# Nanobody substitutions against a DUF1465 family protein

The target is a DUF1465 family protein from an Alphaproteobacteria bacterium.

Target sequence: MARLLLDRTFDEILDLLVEARDCATAMRRRPVARRIGVAEIRASSEALRVTSRLTHAMAWVMVQKAVHAGEITPEEASAEEHRLGGQSVCLTEAEAEMLADLPPRLDSLLTRSLAIYRRIERLDRLREAHLSS

Starting nanobody, numbered sequentially along the chain: QVQLQESGGGLVQAGGSLRLSCAAAGRTFDIFVMGWFRQAPGKEREFVGTMFLAIGRTYYADSVKGRFIISRDNAKNTVYLQMNSLKPEDTAVYYCAAKDISVRSKGLYDYWGQGTQVTVSS

Computed backbone of the complex, before any changes:
């Protein structure tokens, strides 16, 4: 993995984490009665999915950056616990009808967080194939 | 601005246990990762373990896997390092570190504590 690509991906994930934090803060400022409705429960659940996607992706990137910094070996980084995780939650996508009820900023975050997660998933598989060959 | 303070270090016999604490104070809202490192005299600082706070997932160095456990107190922005089956090789100054999502730096961690000494006698 090239260091420049890791640094760019690290920064991209940080930017999205900040956007997700800001989106969640805006959702909390709504009246409590509106926060416990079905649509608001869905929005809260999807915001957690965005955070999960970004957190798992960042964990993977940080392991790769630790290898480049000499903090851990490539062999240690290949352990199962350092593989990209969270697939059952992170690869789940909402039905189109449910997405229509979401705040537009959250909908955008869902699209972009999935794209990053799948990019890391591909990189993780490529790294694993390389180490196994 | 975040301040990290380690506590719980001390002298312990080989085979014993010790629990370290790392309390985060200040603007802790954006802290994303908290981790543990150690440095023995004359050696480079070594990764021990880390926790990604949003998902609770933990990672450990091979040298401590199965013996050390990271946990957290959700109410207090505090993480713990439970150290079991301690060996003389675990003797080091232990440091807590944290990553803030709002800080743009090239380092993996933005804040470091001052450290707490752990000494394991044979």
């Amino acid at each position: 993995m090239a260091r420049l690509l890791l640094d760019r991906t690290f920064d991209e994930i940080l930017d999205l984490l900040v956007e997700a934090r800001d989106c969640a803060t805006a959702m909390r400022r709504r009246p409590v009665a509106r926060r416990i409705g079905v649509a608001e429960i869905r929005a809260s659940s999807e915001a957690l999915r965005v955070t999960s996607r970004l957190t798992h992706a960042m964990a993977w990137v940080m392991v790769q950056k630790a290898v480049h910094a000499g903090e851990i070996t490539p062999e240690e980084a290949s352990a199962e616990e350092h593989r990209l995780g969270g697939q059952s939650v992170c690869l789940t996508e909402a039905e189109a009808e449910m997405l229509a009820d979401l705040p537009p900023r959250l909908d955008s975050l869902l699209t972009r967080s999935l794209a990053i997660y799948r990019r890391i998933e591909r990189l993780d598989r490529l790294r694993e194939a390389h180490l196994s060959s | 601005q975040v301040q990290l303070q380690e506590s719980g270090g001390g002298l312990v016999q080989a085979g014993g246990s010790l629990r370290l604490s790392c309390a985060a104070a200040g603007r802790t809202f954006d802290i994303f990762v908290m981790g543990w490192f150690r440095q023995a005299p004359g050696k480079e600082r070594e990764f021990v373990g880390t926790m990604f706070l949003a998902i609770g997932r933990t990672y450990y160095a091979d040298s401590v896997k199965g013996r050390f456990i990271i946990s957290r107190d959700n109410a207090k922005n505090t993480v713990y390092l439970q150290m079991n089956s301690l060996k003389p090789e675990d003797t080091a100054v232990y440091y807590c570190a944290a990553k803030d999502i709002s800080v743009r730096s090239k380092g993996l961690y933005d804040y470091w504590g001052q450290g707490t000494q752990v000494t394991v006698s044979s």

All structures and binding effects described here are computed predictions, not laboratory measurements.

## Design 1

Problem: In the binder, CDR2's I55 rests against target T55 and H56, while CDR3's Y109 grazes target M62. What do I55→V and Y109→F do?

Solution: Computed binding goes down, so the starting nanobody remains the parent sequence. V55 keeps only target T55, and F109 has no lasting contact. Valine may be too short to reach target H56.

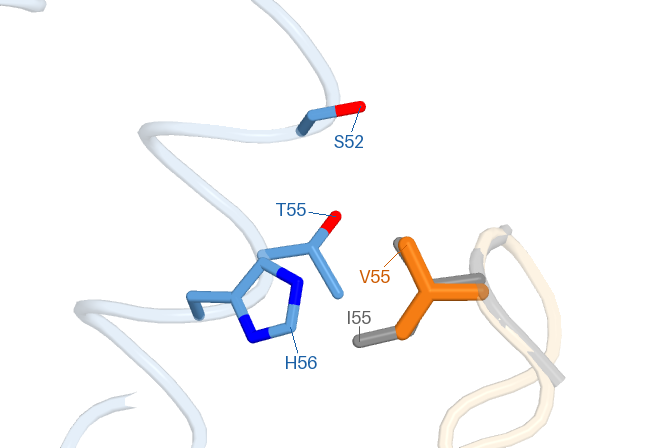
I55→V near target T55 and H56, with the old side chain gray, the new orange and target residues blue. The close-ups each come from a single predicted structure, whose polar contacts are dashed; the text counts only contacts that most of the models share.

## Design 2

Problem: CDR2's R57 hydrogen-bonds to target H56 and the E81 backbone; CDR3's S102 has no stable partner. What follows from R57→K and S102→N?

Solution: The design is predicted to bind better and becomes the parent sequence. K57 only brushes target E81, but N102 hydrogen-bonds to target R21. That bond may help, though neither substitution is tested alone.

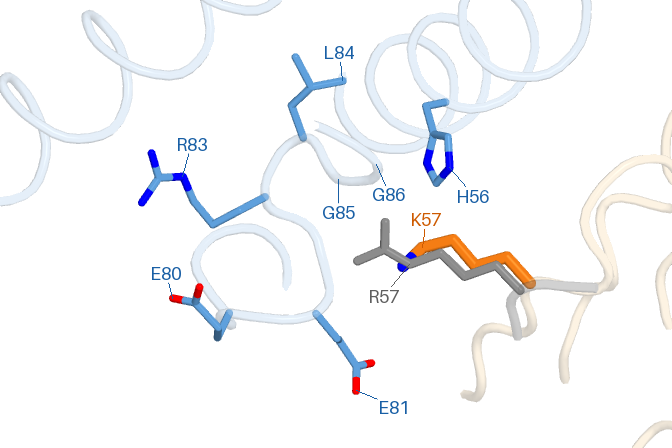
R57→K near target H56, E81 and R83.

## Design 3

Problem: CDR1's F32 lies against target L17, T55 and M58, and binder N102 bonds to target R21. How do F32→W and N102→V fare?

Solution: Computed binding is about level, and the parent sequence stays. W32 contacts target L17 and T51, while valine forfeits the hydrogen bond. Gains elsewhere, including binder A54 against target T55, may compensate.

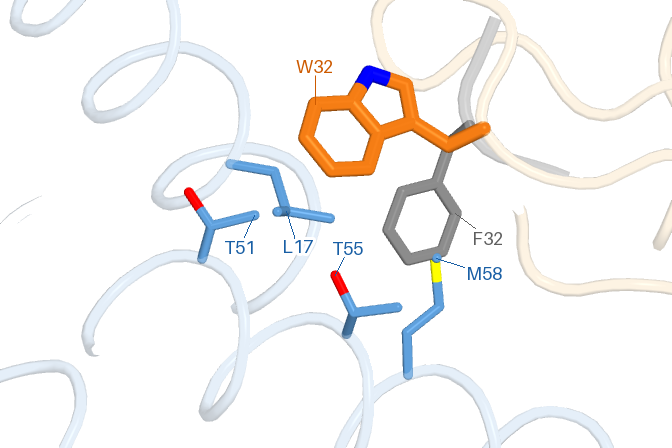
F32→W near target L17, T51, T55 and M58.

## Design 4

Problem: CDR1's F29 contacts target R21, and CDR3's I101 sits on target L14, L17 and V18. What about F29→E with I101→W?

Solution: This is expected to be a much weaker binder. E29 makes no persistent contact, and W101 shifts to target L17 and R21. Tryptophan probably fits the aliphatic patch poorly.

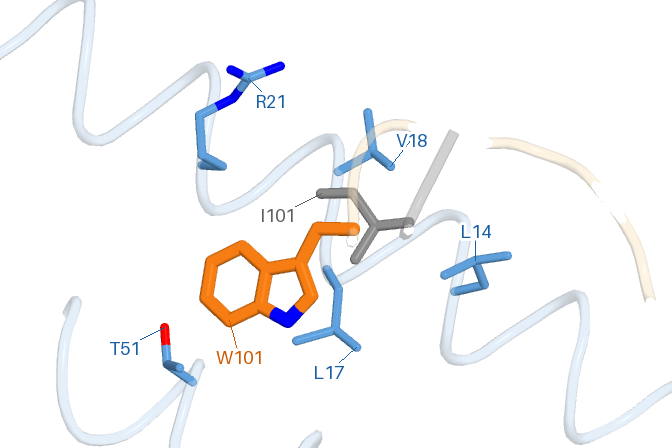
I101→W near target L14, L17, V18 and R21.

## Design 5

Problem: CDR2's A54 skims target T51 and T55; binder I101 covers target L14, L17 and V18. What happens with A54→V and I101→P?

Solution: Computed binding goes down sharply. No reliable binding arrangement emerges, so contacts cannot explain the result.

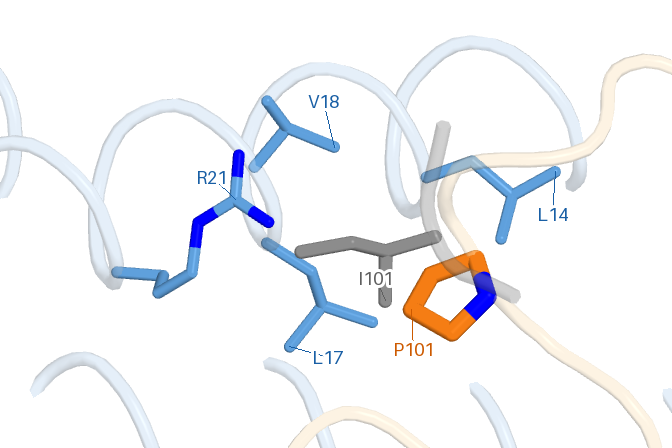
I101→P near target L14, L17 and V18.

## Design 6

Problem: CDR3's L108 meets target F10, M62 and K65, and neighboring Y109 grazes target M62. What do L108→F and Y109→R change?

Solution: The pair is predicted to bind worse. F108 trades target F10 for A66 and E71, while R109 remains peripheral. Binder K99 also loses target L14, suggesting that CDR3 sits less snugly.

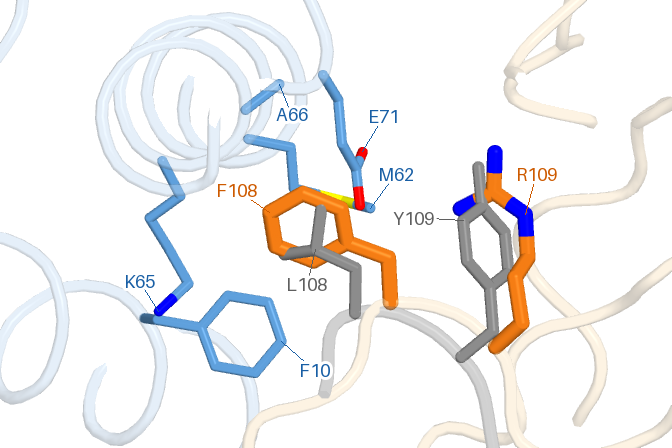
L108→F and Y109→R near target F10, M62 and E71.

## Design 7

Problem: Binder I55 leans on target T55 and H56, while binder Y109 brushes target M62. How do I55→R and Y109→H compare?

Solution: A far weaker binder is expected. R55 hydrogen-bonds to target H56 and H109 skims target E71, but binder I101 loses target L14. The polar bond apparently cannot replace the lost packing.

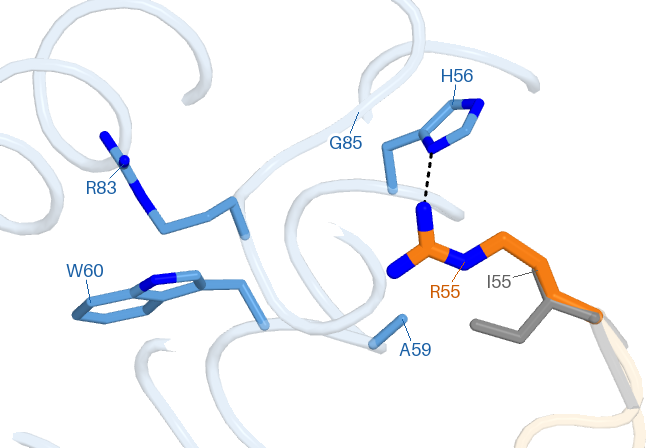
I55→R near target H56, A59 and W60, with the old binder overlaid on the new pose.

## Design 8

Problem: Binder F32 covers target L17, T55 and M58; binder N102 bonds to target R21. What comes of F32→K and N102→M?

Solution: Computed binding goes down steeply. K32 finds no stable partner, and M102 lies against target V18 instead. Charged lysine probably suits the largely nonpolar surface poorly, and losing the hydrogen bond may add to the cost.

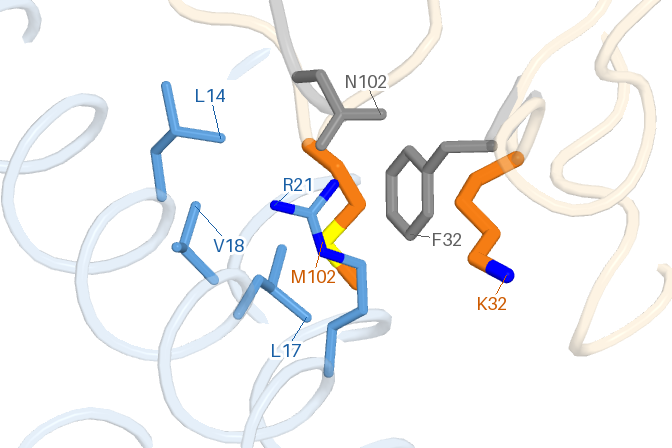
F32→K and N102→M near target L17, V18 and R21, with the old binder overlaid on the new pose.

## Design 9

Problem: Binder L108 contacts target F10, M62 and K65; binder Y109 hardly reaches target M62. What about L108→Y with Y109→I?

Solution: This design is predicted to bind much worse. Y108 hydrogen-bonds to the target's A66 backbone but loses F10, and I109 disengages. As in design 6, an aromatic ring seems to fit less well than leucine.

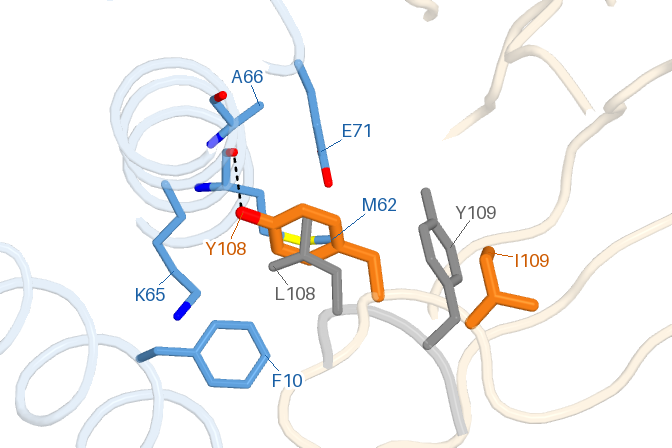
L108→Y and Y109→I near target F10, M62 and A66.

## Design 10

Problem: CDR3's R104 touches target L14 and forms a salt bridge with D15; binder L108 meets target F10, M62 and K65. What do R104→N and L108→Y do?

Solution: Computed binding goes far down, with no dependable placement of the binder. Neutral asparagine cannot form the salt bridge, but tyrosine, shared with design 9, could also be responsible.

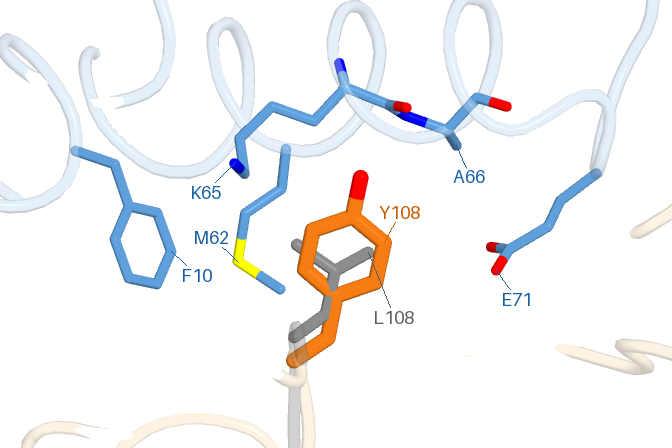
L108→Y near target F10, M62 and K65.

## Design 11

Problem: Binder F29 rests on target R21, and binder K57 grazes target E81. What follows from F29→N and K57→Q?

Solution: The design is predicted to bind about equally well and is not kept. N29 has no lasting contact, and Q57 brushes target H56. The ring at 29 appears dispensable, which points toward I101→W as the liability in design 4.

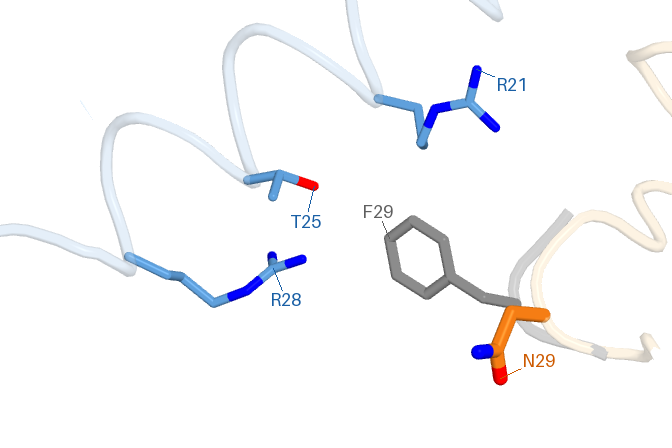
F29→N near target R21, T25 and R28.

## Design 12

Problem: CDR2's Y59 contacts target A59, E81 and H82; binder I101 spans target L14, L17 and V18. How do Y59→F and I101→L fare?

Solution: The result is expected to be a weaker binder. F59 exchanges target E81 for V63, and L101 retains only target L17. Isoleucine's branching may matter, as may tyrosine's hydroxyl.

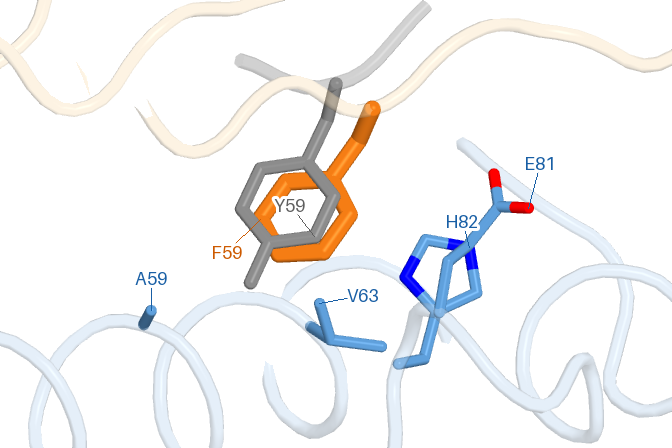
Y59→F near target A59, V63, E81 and H82.

## Design 13

Problem: CDR1's V33 touches target M62, and CDR2's F52 lies across target T55, M58, A59 and M62. What happens with V33→A and F52→M?

Solution: Computed binding goes up, making this the parent sequence. A33 only grazes target M62, while M52 keeps target M58, A59 and M62. Binder K57 now hydrogen-bonds to target H82 and the E81 backbone, and framework F47 meets target E71. Smaller side chains may let the nanobody settle differently against this helix.

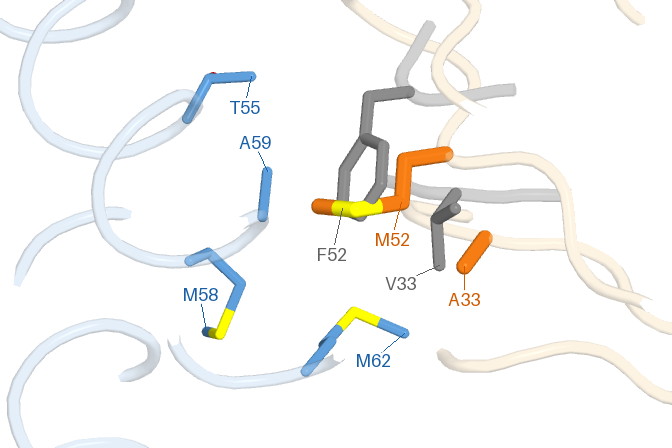
V33→A and F52→M near target T55, M58, A59 and M62.

## Design 14

Problem: Binder F32 now contacts target L17, M58 and M62; binder M52 contacts target M58, A59 and M62. What do F32→L and M52→L change?

Solution: A stronger binder is expected, and both substitutions enter the parent sequence. L32 keeps only target M58, L52 preserves methionine's contacts, and framework D62 gains a hydrogen bond to the target's T73 backbone. Compact hydrophobic residues plausibly improve the overall fit.

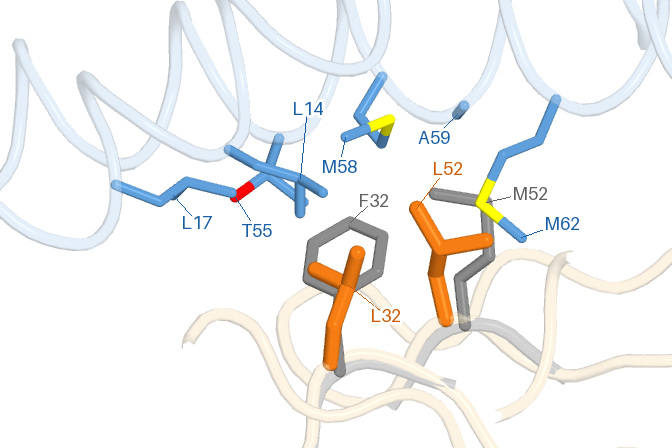
F32→L and M52→L near target L17, M58, A59 and M62.

## Design 15

Problem: Binder Y59 now sits on target M62, V63 and A66, and binder N102 bonds to target R21. What about Y59→S with N102→L?

Solution: The nanobody is predicted to bind worse. S59 merely skims target E81 and H82, while L102 contacts target V18. Losing the ring's packing, the amide's hydrogen bond or both is the likely cause.

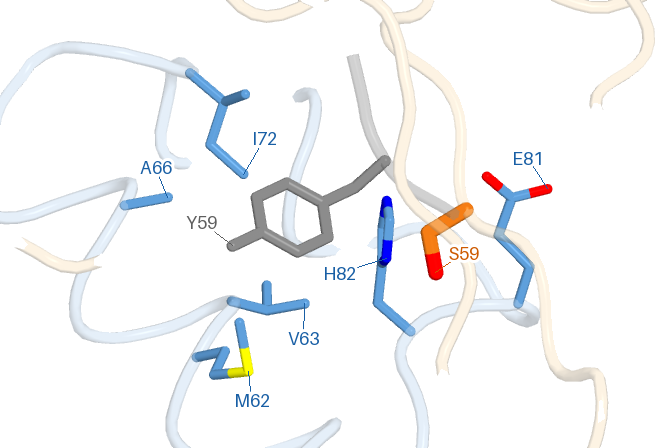
Y59→S near target M62, V63, A66 and H82.

## Design 16

Problem: Binder K57 touches target A59 and bonds to H82 and the E81 backbone; CDR2's T58 brushes target H82. How do K57→H and T58→S compare?

Solution: Computed binding hardly changes, and the parent sequence stands. H57 retains target A59 and the H82 bond, which may suffice, while S58 stays marginal.

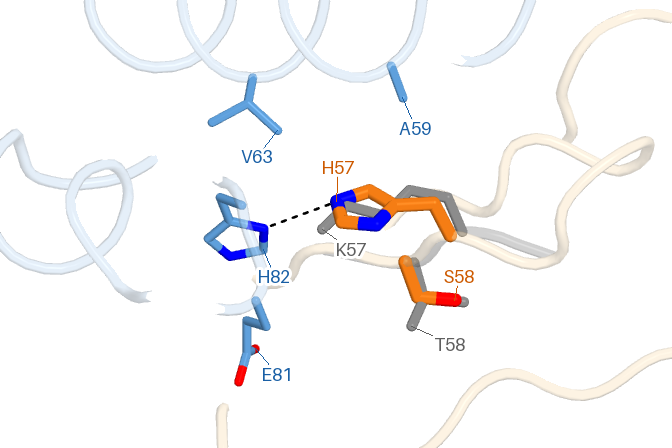
K57→H and T58→S near target A59, E81 and H82.

## Design 17

Problem: Binder K57 engages target A59, E81 and H82; binder I101 covers target L14, L17 and V18. What comes of K57→Y and I101→P?

Solution: Computed binding goes down. Y57 contacts target A59 and V63 and still bonds to H82, but P101 scarcely reaches isoleucine's partners. That lost hydrophobic packing is the likelier cause.

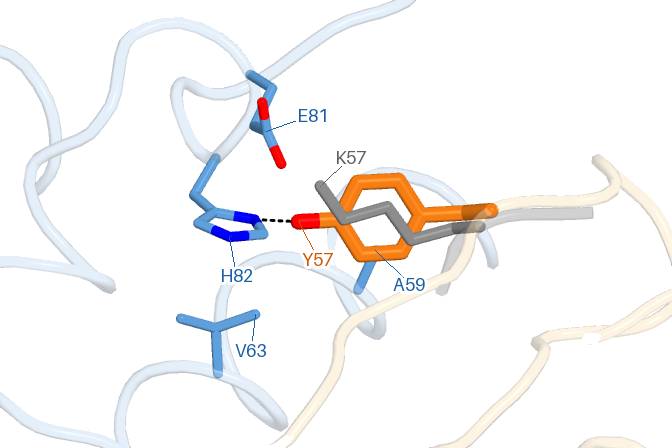
K57→Y near target A59, V63 and H82.

## Design 18

Problem: CDR1's D30 forms a salt bridge with target R21, and binder T58 grazes target H82. What do D30→E and T58→Y do?

Solution: This design is predicted to bind far worse. E30 keeps the bridge, while Y58 has no stable contact. Hydrogen bonds from binder K57 to target H82 and from binder D62 to the target's T73 backbone disappear, perhaps because bulky tyrosine disturbs that stretch.

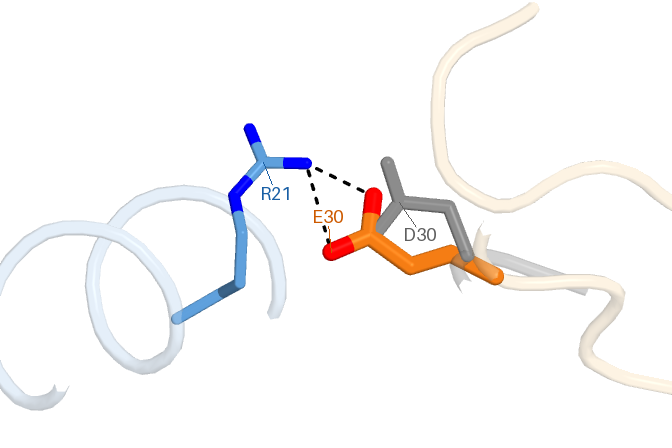
D30→E near target R21.

## What the target wants

Design 14 is the best overall and is predicted to bind far better than the start. It carries F32→L, V33→A, F52→L, R57→K and S102→N.

Final sequence: QVQLQESGGGLVQAGGSLRLSCAAAGRTFDILAMGWFRQAPGKEREFVGTMLLAIGKTYYADSVKGRFIISRDNAKNTVYLQMNSLKPEDTAVYYCAAKDINVRSKGLYDYWGQGTQVTVSS

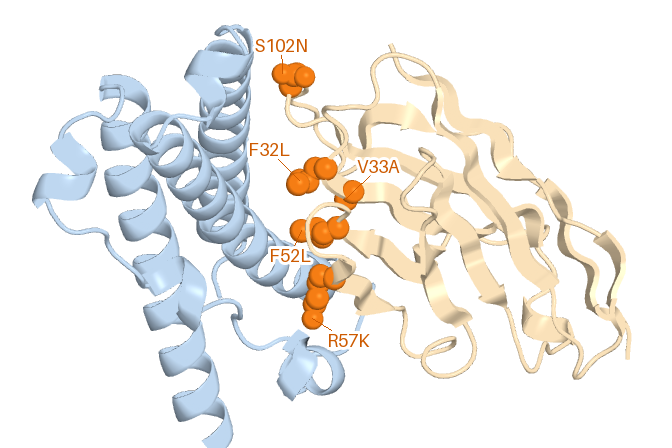
The final complex, with the target pale blue, the binder pale orange and side chains that differ from the start as orange spheres.

Because substitutions come in pairs, preferences at single positions are inferences. The predictions favor aliphatic binder residues against the target's helices: I101 on target L14, L17 and V18; L108 on target F10; I55 on target T55 and H56; and L32 and L52 around target M58, with a small alanine at binder position 33. Binder Y59 adds a ring against target M62, V63 and A66, binder K99 lies along target F10 and L14, and framework F47 meets target E71 and I72.

Around this packing, the favored design pairs binder D30 and N102 with target R21, and binder R104 with target D15. Lysine or histidine at binder position 57 hydrogen-bonds to target H82. In the framework, D62 bonds to target T73, and K65 forms salt bridges with target E76 and E81.

The predictions disfavor designs that replace binder I101 or I55, even conservatively, or that put an aromatic ring at 108, lysine at 32, tyrosine at 58 or serine at 59.